# Shaping a helical minibinder against ribosomal protein bL21

The target is bL21, a protein of the large subunit of the bacterial ribosome. The site is a patch of beta strands and neighboring loops, where hydrophobic side chains lie among polar and charged ones.

Target sequence: MFAIVQAGGRQEKVVPGTVIVVDRIDAEPGSEYTFDRVLLIEQADGAVVTGAPFVKGATVTGVIEKQTQAKKIRVFKTKRRKHFKKAQGHRTQQTRVKVTAING

The binder is a 78-residue minibinder with three helices, and it meets the site with helices 1 and 3.

Starting design: DDREEELIFEFAELFYNVVEALERAAENGNKREMEALLEEAERRFREIAERSGSEKLEKVAAKMLKSLREIYERYYRR

Predicted starting complex, target first:
Amino acid sequence: MFAIVQAGGRQEKVVPGTVIVVDRIDAEPGSEYTFDRVLLIEQADGAVVTGAPFVKGATVTGVIEKQTQAKKIRVFKTKRRKHFKKAQGHRTQQTRVKVTAING
Amino acid sequence: DDREEELIFEFAELFYNVVEALERAAENGNKREMEALLEEAERRFREIAERSGSEKLEKVAAKMLKSLREIYERYYRR
């Protein structure tokens, strides 16, 4: 059994136990979070349910594990390229969410 | 198997991209673009499903195309 959810600008295939990294959610680690943009679910018997565009009544629940930042972009300032934009520790804030259940 | 799941993921990506494009075209009142999007989507889903050789993928493609047409009509008719 798995689901495909729309998480921000990306689709993610998930099963219970999958960790999804999404744009920051202002909530404490341990908080429950619900994804309601479920595009598709494959049932345990192999049947596939698809949405129009989201499967009505379907959700994927997870637990917030921690707040994190996208990996720091590290660029050598003396790179041999003619010009490069200096990347200054600018990090996108993200949240790791562990999927606990697929409801649908 | 892994290949079948990968193709289902590709279907989901294609499906949502077309839905987003349909929504934008509808916001712009561009009904010709909406029709073109639906025609291209139908061709792409059919190609992938047929090349897969999988009855399951044929069924998934058919379901997603039905949903896509329902979405198209919803936006087209307002």

Each step makes one or more substitutions in the best design so far and is compared with it. All the structures and binding effects described here come from computer models, and none is an experimental finding.

## The polar edge of helix 1

The first step is E13V, at a binder glutamate that rests against the target's Q11. Predicted binding stays about the same, and the starting design is retained. Valine reaches Q11 too, which suggests that this contact does not need a negative charge.

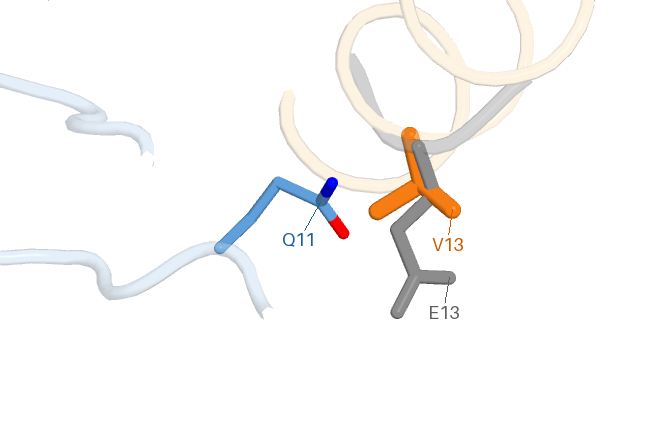
E13V beside the target's Q11, with the old side chain in gray, the new one in orange and target residues in blue. Each close-up shows one of several predicted models, with close polar atoms joined by dashes; the description keeps to bonds found in a majority of the models.

## The N-terminus and helix 2

D1S replaces the binder's first residue, an aspartate with no lasting contact with the target. The substitution is predicted to strengthen binding, so this becomes the best design so far. Serine makes no such contact either, although the binder's distant K56 gains a hydrogen bond to the backbone of the target's G46. The contacts do not reveal how the two changes might be linked.

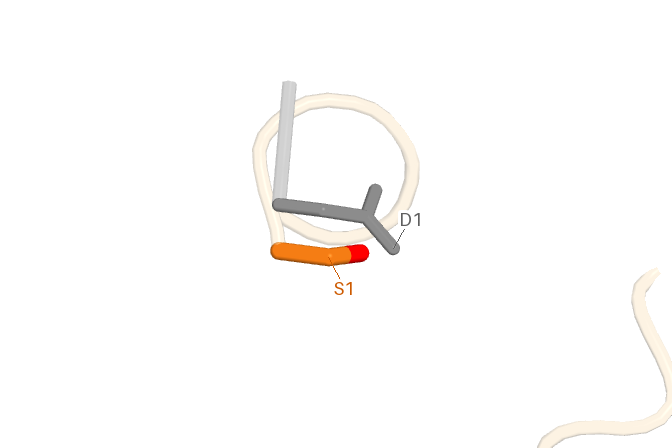
D1S, with no target residue close enough to be drawn.

Next, E50A trims a glutamate in the binder's helix 2 that lies clear of the target. The models show no real change in binding, and E50 stays. Alanine is equally out of contact and sits comfortably in helices, so the swap probably disturbs little.

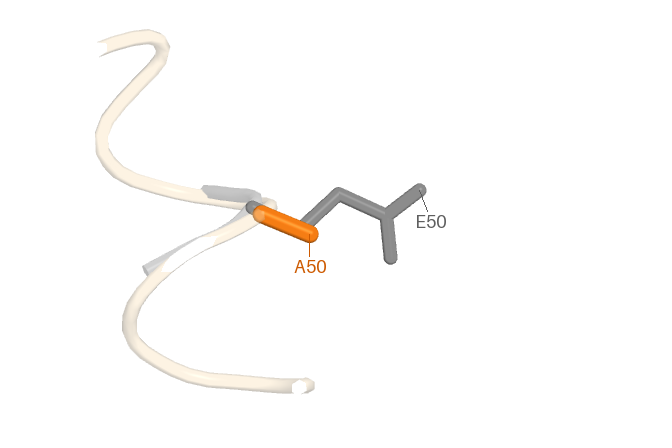
E50A, with no target residue near enough to show.

R3F puts an aromatic ring in place of an arginine at the start of the binder's helix 1, also outside the interface. This is predicted to leave binding much as it is, and the substitution is dropped. The phenylalanine finds no partner on the target, so its added hydrophobic surface apparently goes unused.

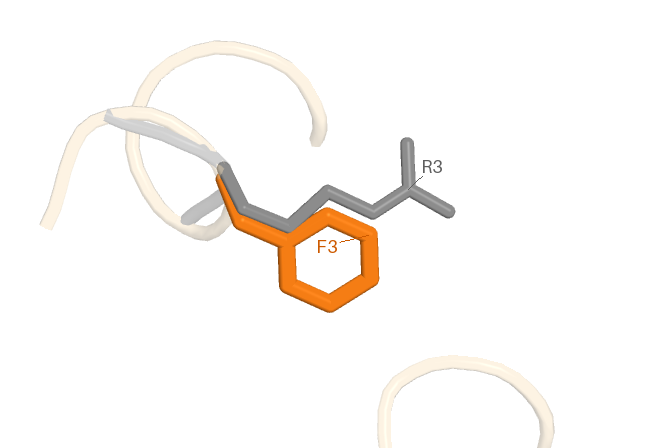
R3F, with no target residue within drawing range.

## The middle of the interface

The binder's I8, in helix 1, lies against the target's F2 and L40. I8Y, which gives it a ring and a hydroxyl group, is predicted to weaken binding and is set aside. Tyrosine keeps both partners and also reaches the target's V48. Elsewhere, the binder's E6 gains a salt bridge to the target's K13, while the binder's F9 loses touch with that lysine and its S67 leaves the target's G51 and A52. A large, partly polar side chain may fit this hydrophobic patch poorly, even though it reaches further.

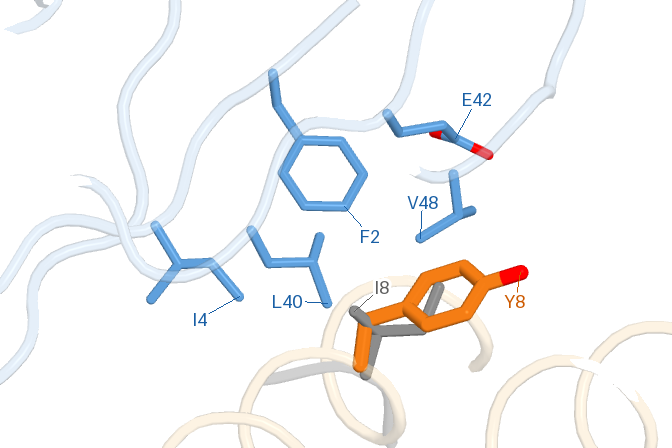
I8Y among the target's F2, I4, L40, E42 and V48.

The next step combines I8P, A12L, K56L and K63A. In helix 1 of the binder, I8 touches the target's F2 and L40, and A12 meets its I4. In helix 3, K56 forms a salt bridge with the target's E42 and a hydrogen bond to the G46 backbone, while K63 bonds to the V48 backbone.

Predicted binding is far weaker, and the variant is discarded. The models cannot place it on the target with confidence, so there are no new contacts to read. Proline could disrupt the helix, leucine could crowd the space that alanine fills, and neither lysine's replacement can make its polar bonds. This step cannot separate those possibilities.

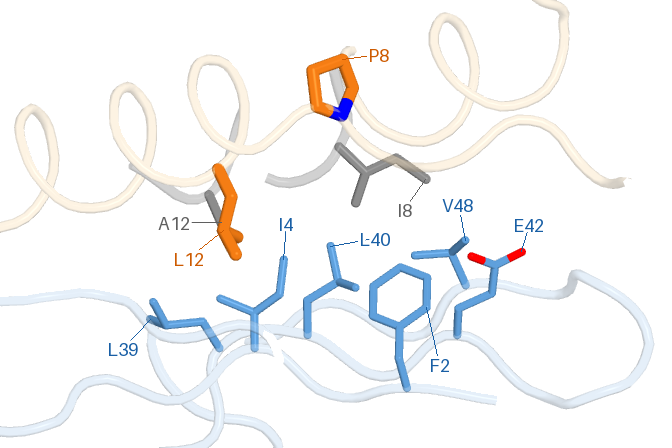
I8P and A12L, overlaid on the earlier design's pose near the target's F2, I4, L39, L40, E42 and V48.

Another combination follows: F15W, K63E, M64T and I71V. The binder's F15 leans on the target's P53, K63 bonds to the backbone of the target's V48, M64 lies against its T50, and I71 covers its A52 and P53. Together the substitutions are predicted to weaken binding greatly, and the set is rejected. Here too, no reliable binding arrangement emerges. Extra bulk at position 15, a reversed charge at 63 and shorter, beta-branched side chains in helix 3 could each contribute, but none can be singled out.

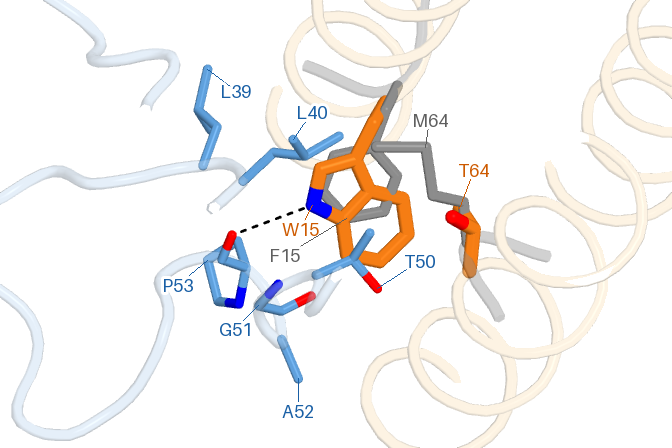
F15W and M64T near the target's L39, L40, T50, G51, A52 and P53.

Y16L changes a helix 1 tyrosine that touches the target's Q6, L39 and F54 and hydrogen bonds to its R37. Binding is predicted to weaken, so the binder keeps Y16. Leucine holds on to the target's Q6 and L39 and picks up Q11, but F54 and R37 are lost. This mixed surface seems to suit a side chain with both a ring for hydrophobic contact and a polar tip.

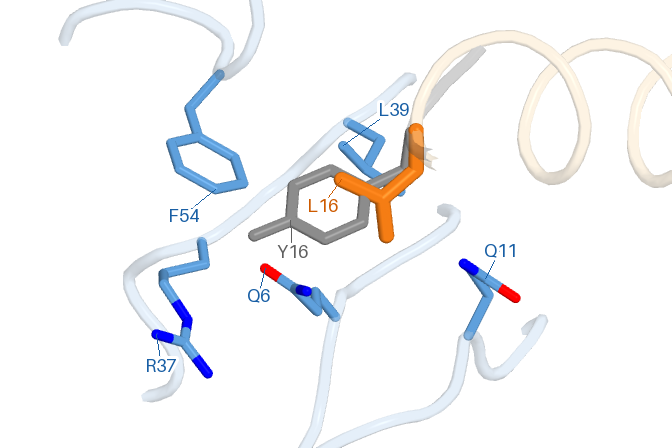
Y16L with the target's Q6, Q11, R37, L39 and F54.

## The rim of the site

In the binder's helix 3, E70 only grazes the target's A52. E70V makes little difference to predicted binding and is not adopted. Valine has no persistent contact with the target, so the original glancing touch was probably worth little.

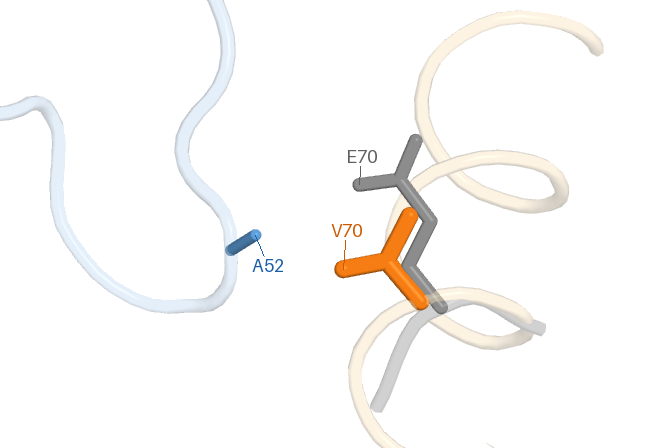
E70V near the target's A52.

E13H returns to the binder glutamate that rests on the target's Q11. The predicted effect is again negligible, and E13 remains. Histidine forms a hydrogen bond to Q11, but bonds at an exposed edge compete with water, which may be why this one brings no clear gain.

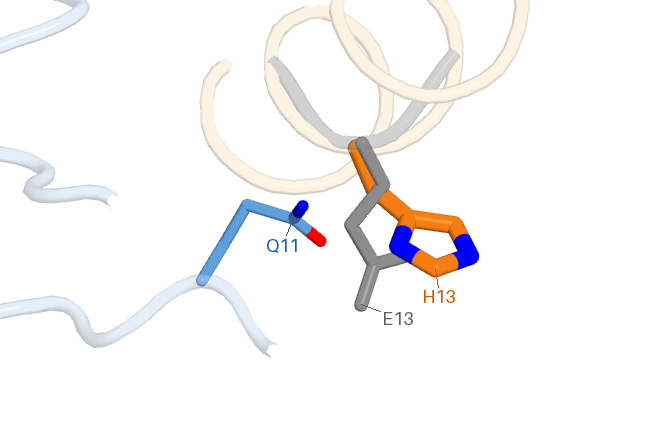
E13H next to the target's Q11.

## The early turns of helix 1

I8L swaps the binder's isoleucine, which touches the target's F2 and L40, for its isomer. This is predicted to strengthen binding, and the variant becomes the best design so far, carrying D1S and I8L. Leucine keeps both partners and adds the target's V48, while the binder's A12 now also meets the target's L39 and L40. In helix 3, the binder's S67 lets go of the target's G51 and A52, and its I71 leaves the target's P53.

Tyrosine also reached V48, so that contact alone cannot explain the gain. More likely, leucine covers the patch without a ring's bulk or a hydroxyl, and it also favors a helix more than isoleucine does.

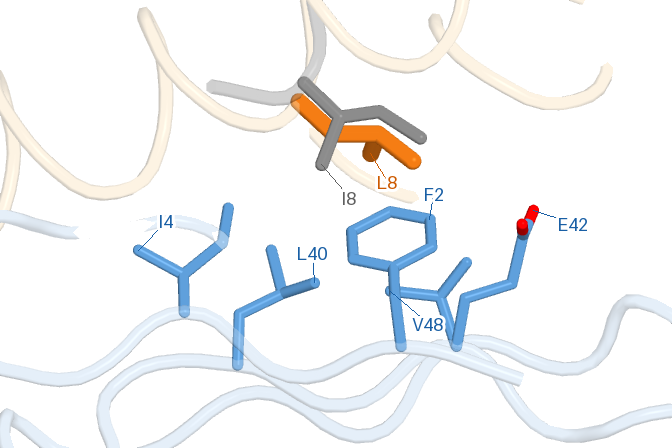
I8L among the target's F2, I4, L40, E42 and V48.

E5W, F9R, F15L and K63W are then made together. The binder's E5 touches the target's F2, forms a salt bridge with its K13 and sits near the like charge of its E42. The binder's F9 spreads across the target's I4, Q11, E12 and K13, F15 rests on the target's A52 and P53, and K63 bonds to the backbone of its V48.

The models predict much weaker binding, and nothing is carried forward. W5 touches the target's K13 without a salt bridge, R9 merely brushes I4 and Q11, and L15 retains only P53. W63 trades the backbone bond for contact with the target's T50 and G51. The binder's L8 also loses the target's F2, and A12 loses its I4 and L40. Helix 1 appears to sit less snugly, though no single substitution can be blamed.

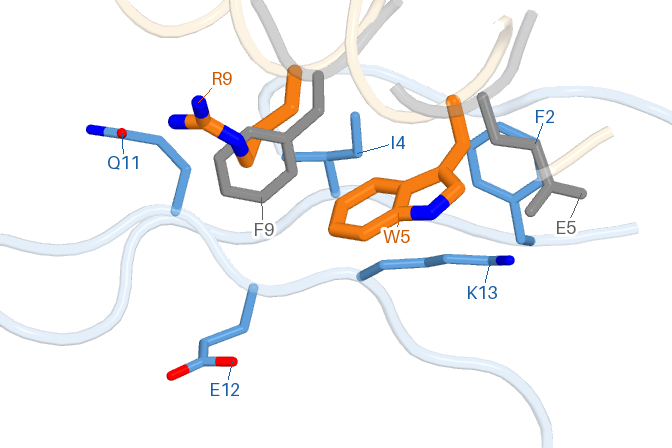
F9R and E5W with the target's F2, I4, Q11, E12 and K13.

L8P alters only the binder leucine that spans the target's F2, L40 and V48. It is predicted to weaken binding sharply, and L8 stays. The models find no trustworthy position for this variant on the target. Proline lacks the backbone NH that a helix needs and has less reach than leucine, so it probably harms both shape and contact. It may also have been enough to undo the earlier combination containing I8P.

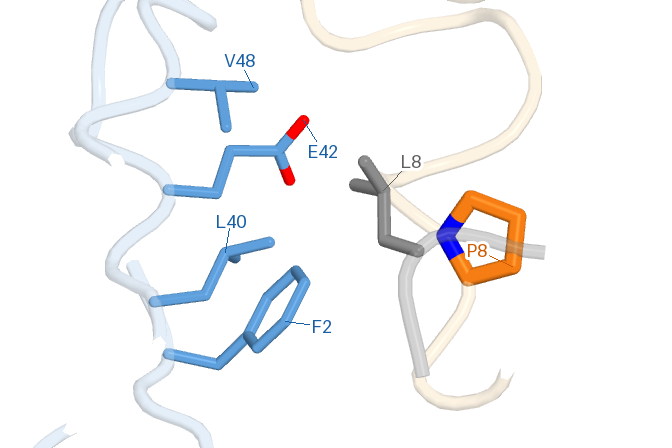
L8P, overlaid on the earlier design's pose beside the target's F2, L40, E42 and V48.

## The connecting loop and the end of helix 3

G53S adds a small side chain in the loop before the binder's helix 3, where glycine does not engage the target. Predicted binding holds about level, and glycine is retained. Serine also stays out of the interface, and the loop seems to accommodate it.

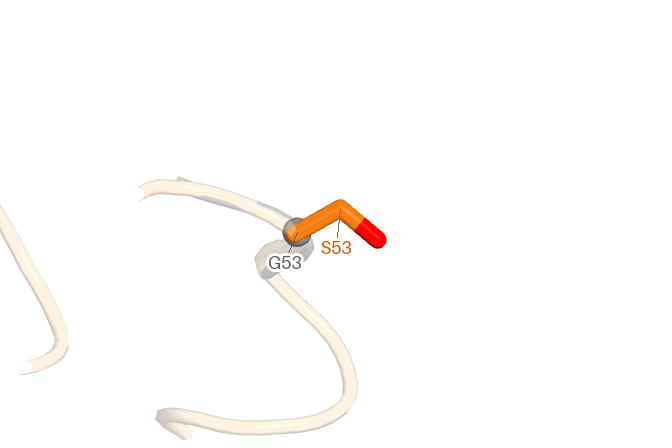
G53S, with no target residue close enough to appear.

Late in helix 3, Y72H replaces a binder tyrosine that has no regular partner on the target. No appreciable shift in binding is predicted, so the best design so far stands. Histidine has no partner either, which fits a position with little direct role in recognition.

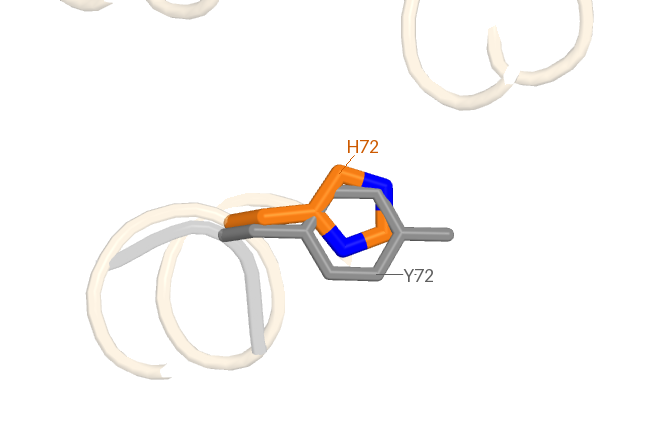
Y72H, with no target residue near enough to be drawn.

## The aromatic face of helix 1

F9M exchanges the binder ring that lies across the target's I4, Q11, E12 and K13 for a flexible chain. The substitution is predicted to weaken binding and is not kept. Methionine retains those partners except E12. The binder's S67 regains the target's A52, but L8 loses the target's F2, A12 its L40 and Y16 its P53. A broad, rigid ring may help seat the whole helix on the strands.

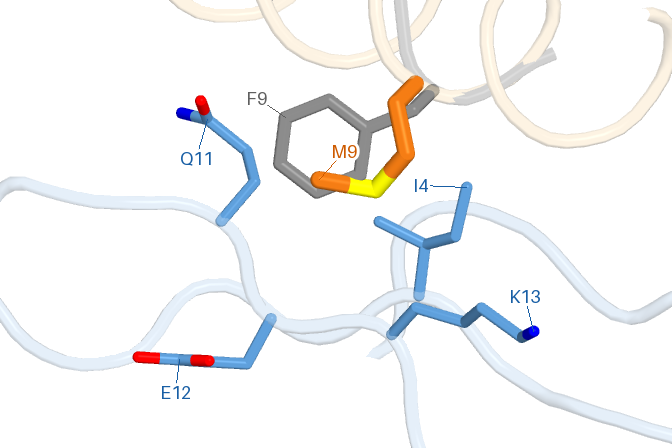
F9M with the target's I4, Q11, E12 and K13.

F15M makes the same exchange where the binder's phenylalanine rests on the target's A52 and P53. This time predicted binding is essentially unchanged, and F15 remains. Methionine touches only P53, suggesting that a nonpolar side chain against this proline can serve without a ring.

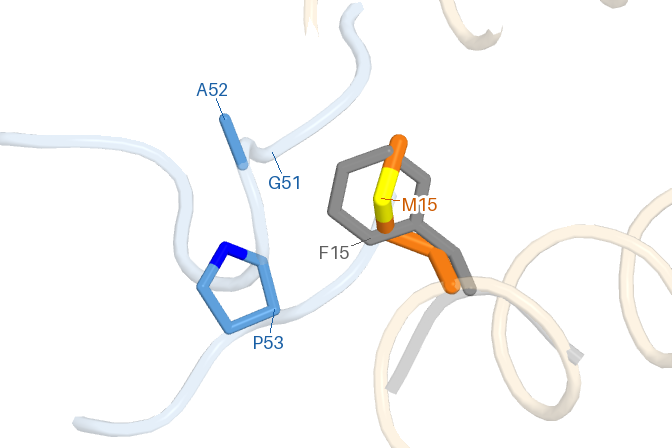
F15M beside the target's G51, A52 and P53.

The binder's Y16 now touches the target's Q6, L39, P53 and F54 and bonds to its R37. With Y16Q, the models predict weaker binding, so tyrosine stays. Glutamine keeps only Q6 and L39, and despite being polar it does not bond to R37. The binder's A12 also loses the target's L40 and F15 loses its A52, which S67 picks up. Both leucine and glutamine miss R37 and F54, so tyrosine's reach probably matters along with its chemistry.

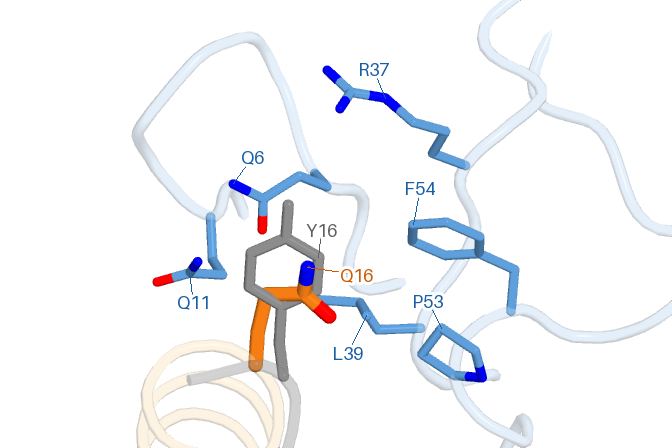
Y16Q with the target's Q6, Q11, R37, L39, P53 and F54.

## Across the three helices

This step combines E13V, F15M, L38F and I71V. The binder's E13 touches the target's Q11, F15 rests on the target's A52 and P53, and I71 meets its A52. The binder's L38, in helix 2, is away from the interface.

The set is predicted to strengthen binding and becomes the best design so far. V13 and M15 keep their predecessors' partners, F38 stays out of contact, and V71 just skims the target's A52. These contacts do not explain the gain. E13V and F15M each changed little alone, while L38F and I71V are never tried singly. An adjustment in the binder's own packing is possible, but the credit belongs to the group.

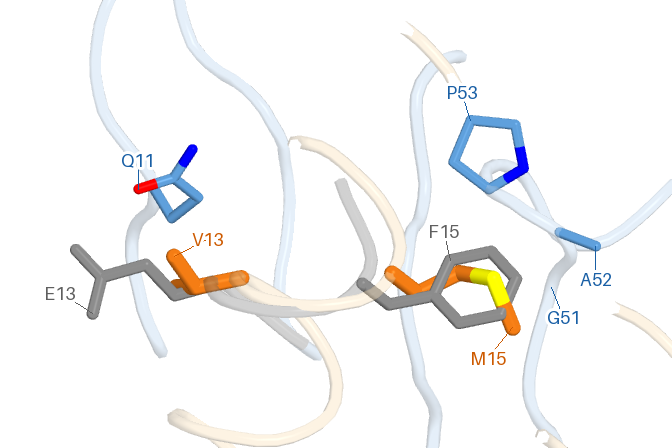
F15M and E13V with the target's Q11, G51, A52 and P53.

## What bL21 wants from a binder

The best design overall carries D1S, I8L, E13V, F15M, L38F and I71V. It is predicted to bind far more strongly than the starting design, with a confidently modelled interface.

Final design: SDREEELLFEFAVLMYNVVEALERAAENGNKREMEALFEEAERRFREIAERSGSEKLEKVAAKMLKSLREVYERYYRR

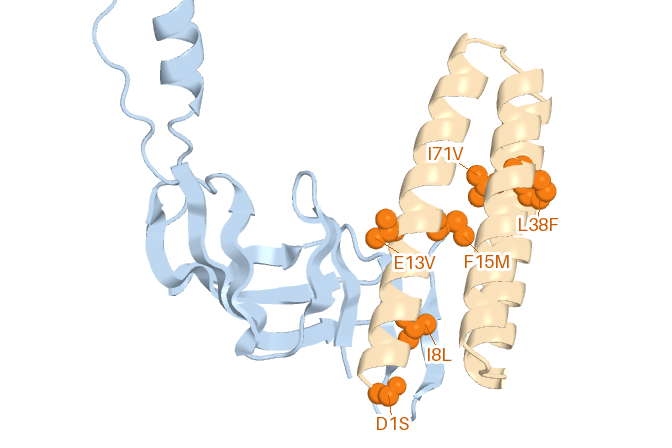
The whole final complex, with the target in pale blue, the binder in pale orange and side chains that differ from the start as orange spheres.

The predictions favor an unbroken helix 1 anchored at binder positions 8, 9 and 16. Of the residues tried, they prefer leucine at 8, against the target's F2, L40 and V48, and phenylalanine at 9, across its I4 and Q11 to K13. At 16 they prefer tyrosine, which spans the target's Q6, L39, P53 and F54 and bonds to R37. Between these anchors, the binder's small A12 meets the target's I4, L39 and L40, though it is never varied alone.

The edges look more forgiving. Binder position 13 accepts glutamate, valine or histidine, and position 15 takes phenylalanine or methionine. The final model also keeps salt bridges from the binder's E5 and K56 to the target's K13 and E42, respectively. The binder's V19, V60 and M64 add nonpolar contact with the target's P53, V48 and T50, in that order. None of these supporting contacts is tested in isolation.

The predictions argue against proline or tyrosine at binder position 8, and against giving up the ring at 9 or 16. Overall, they favor side chains that fit the central patch closely, since reaching an extra target residue or adding a hydrogen bond at the rim does not by itself improve modelled binding.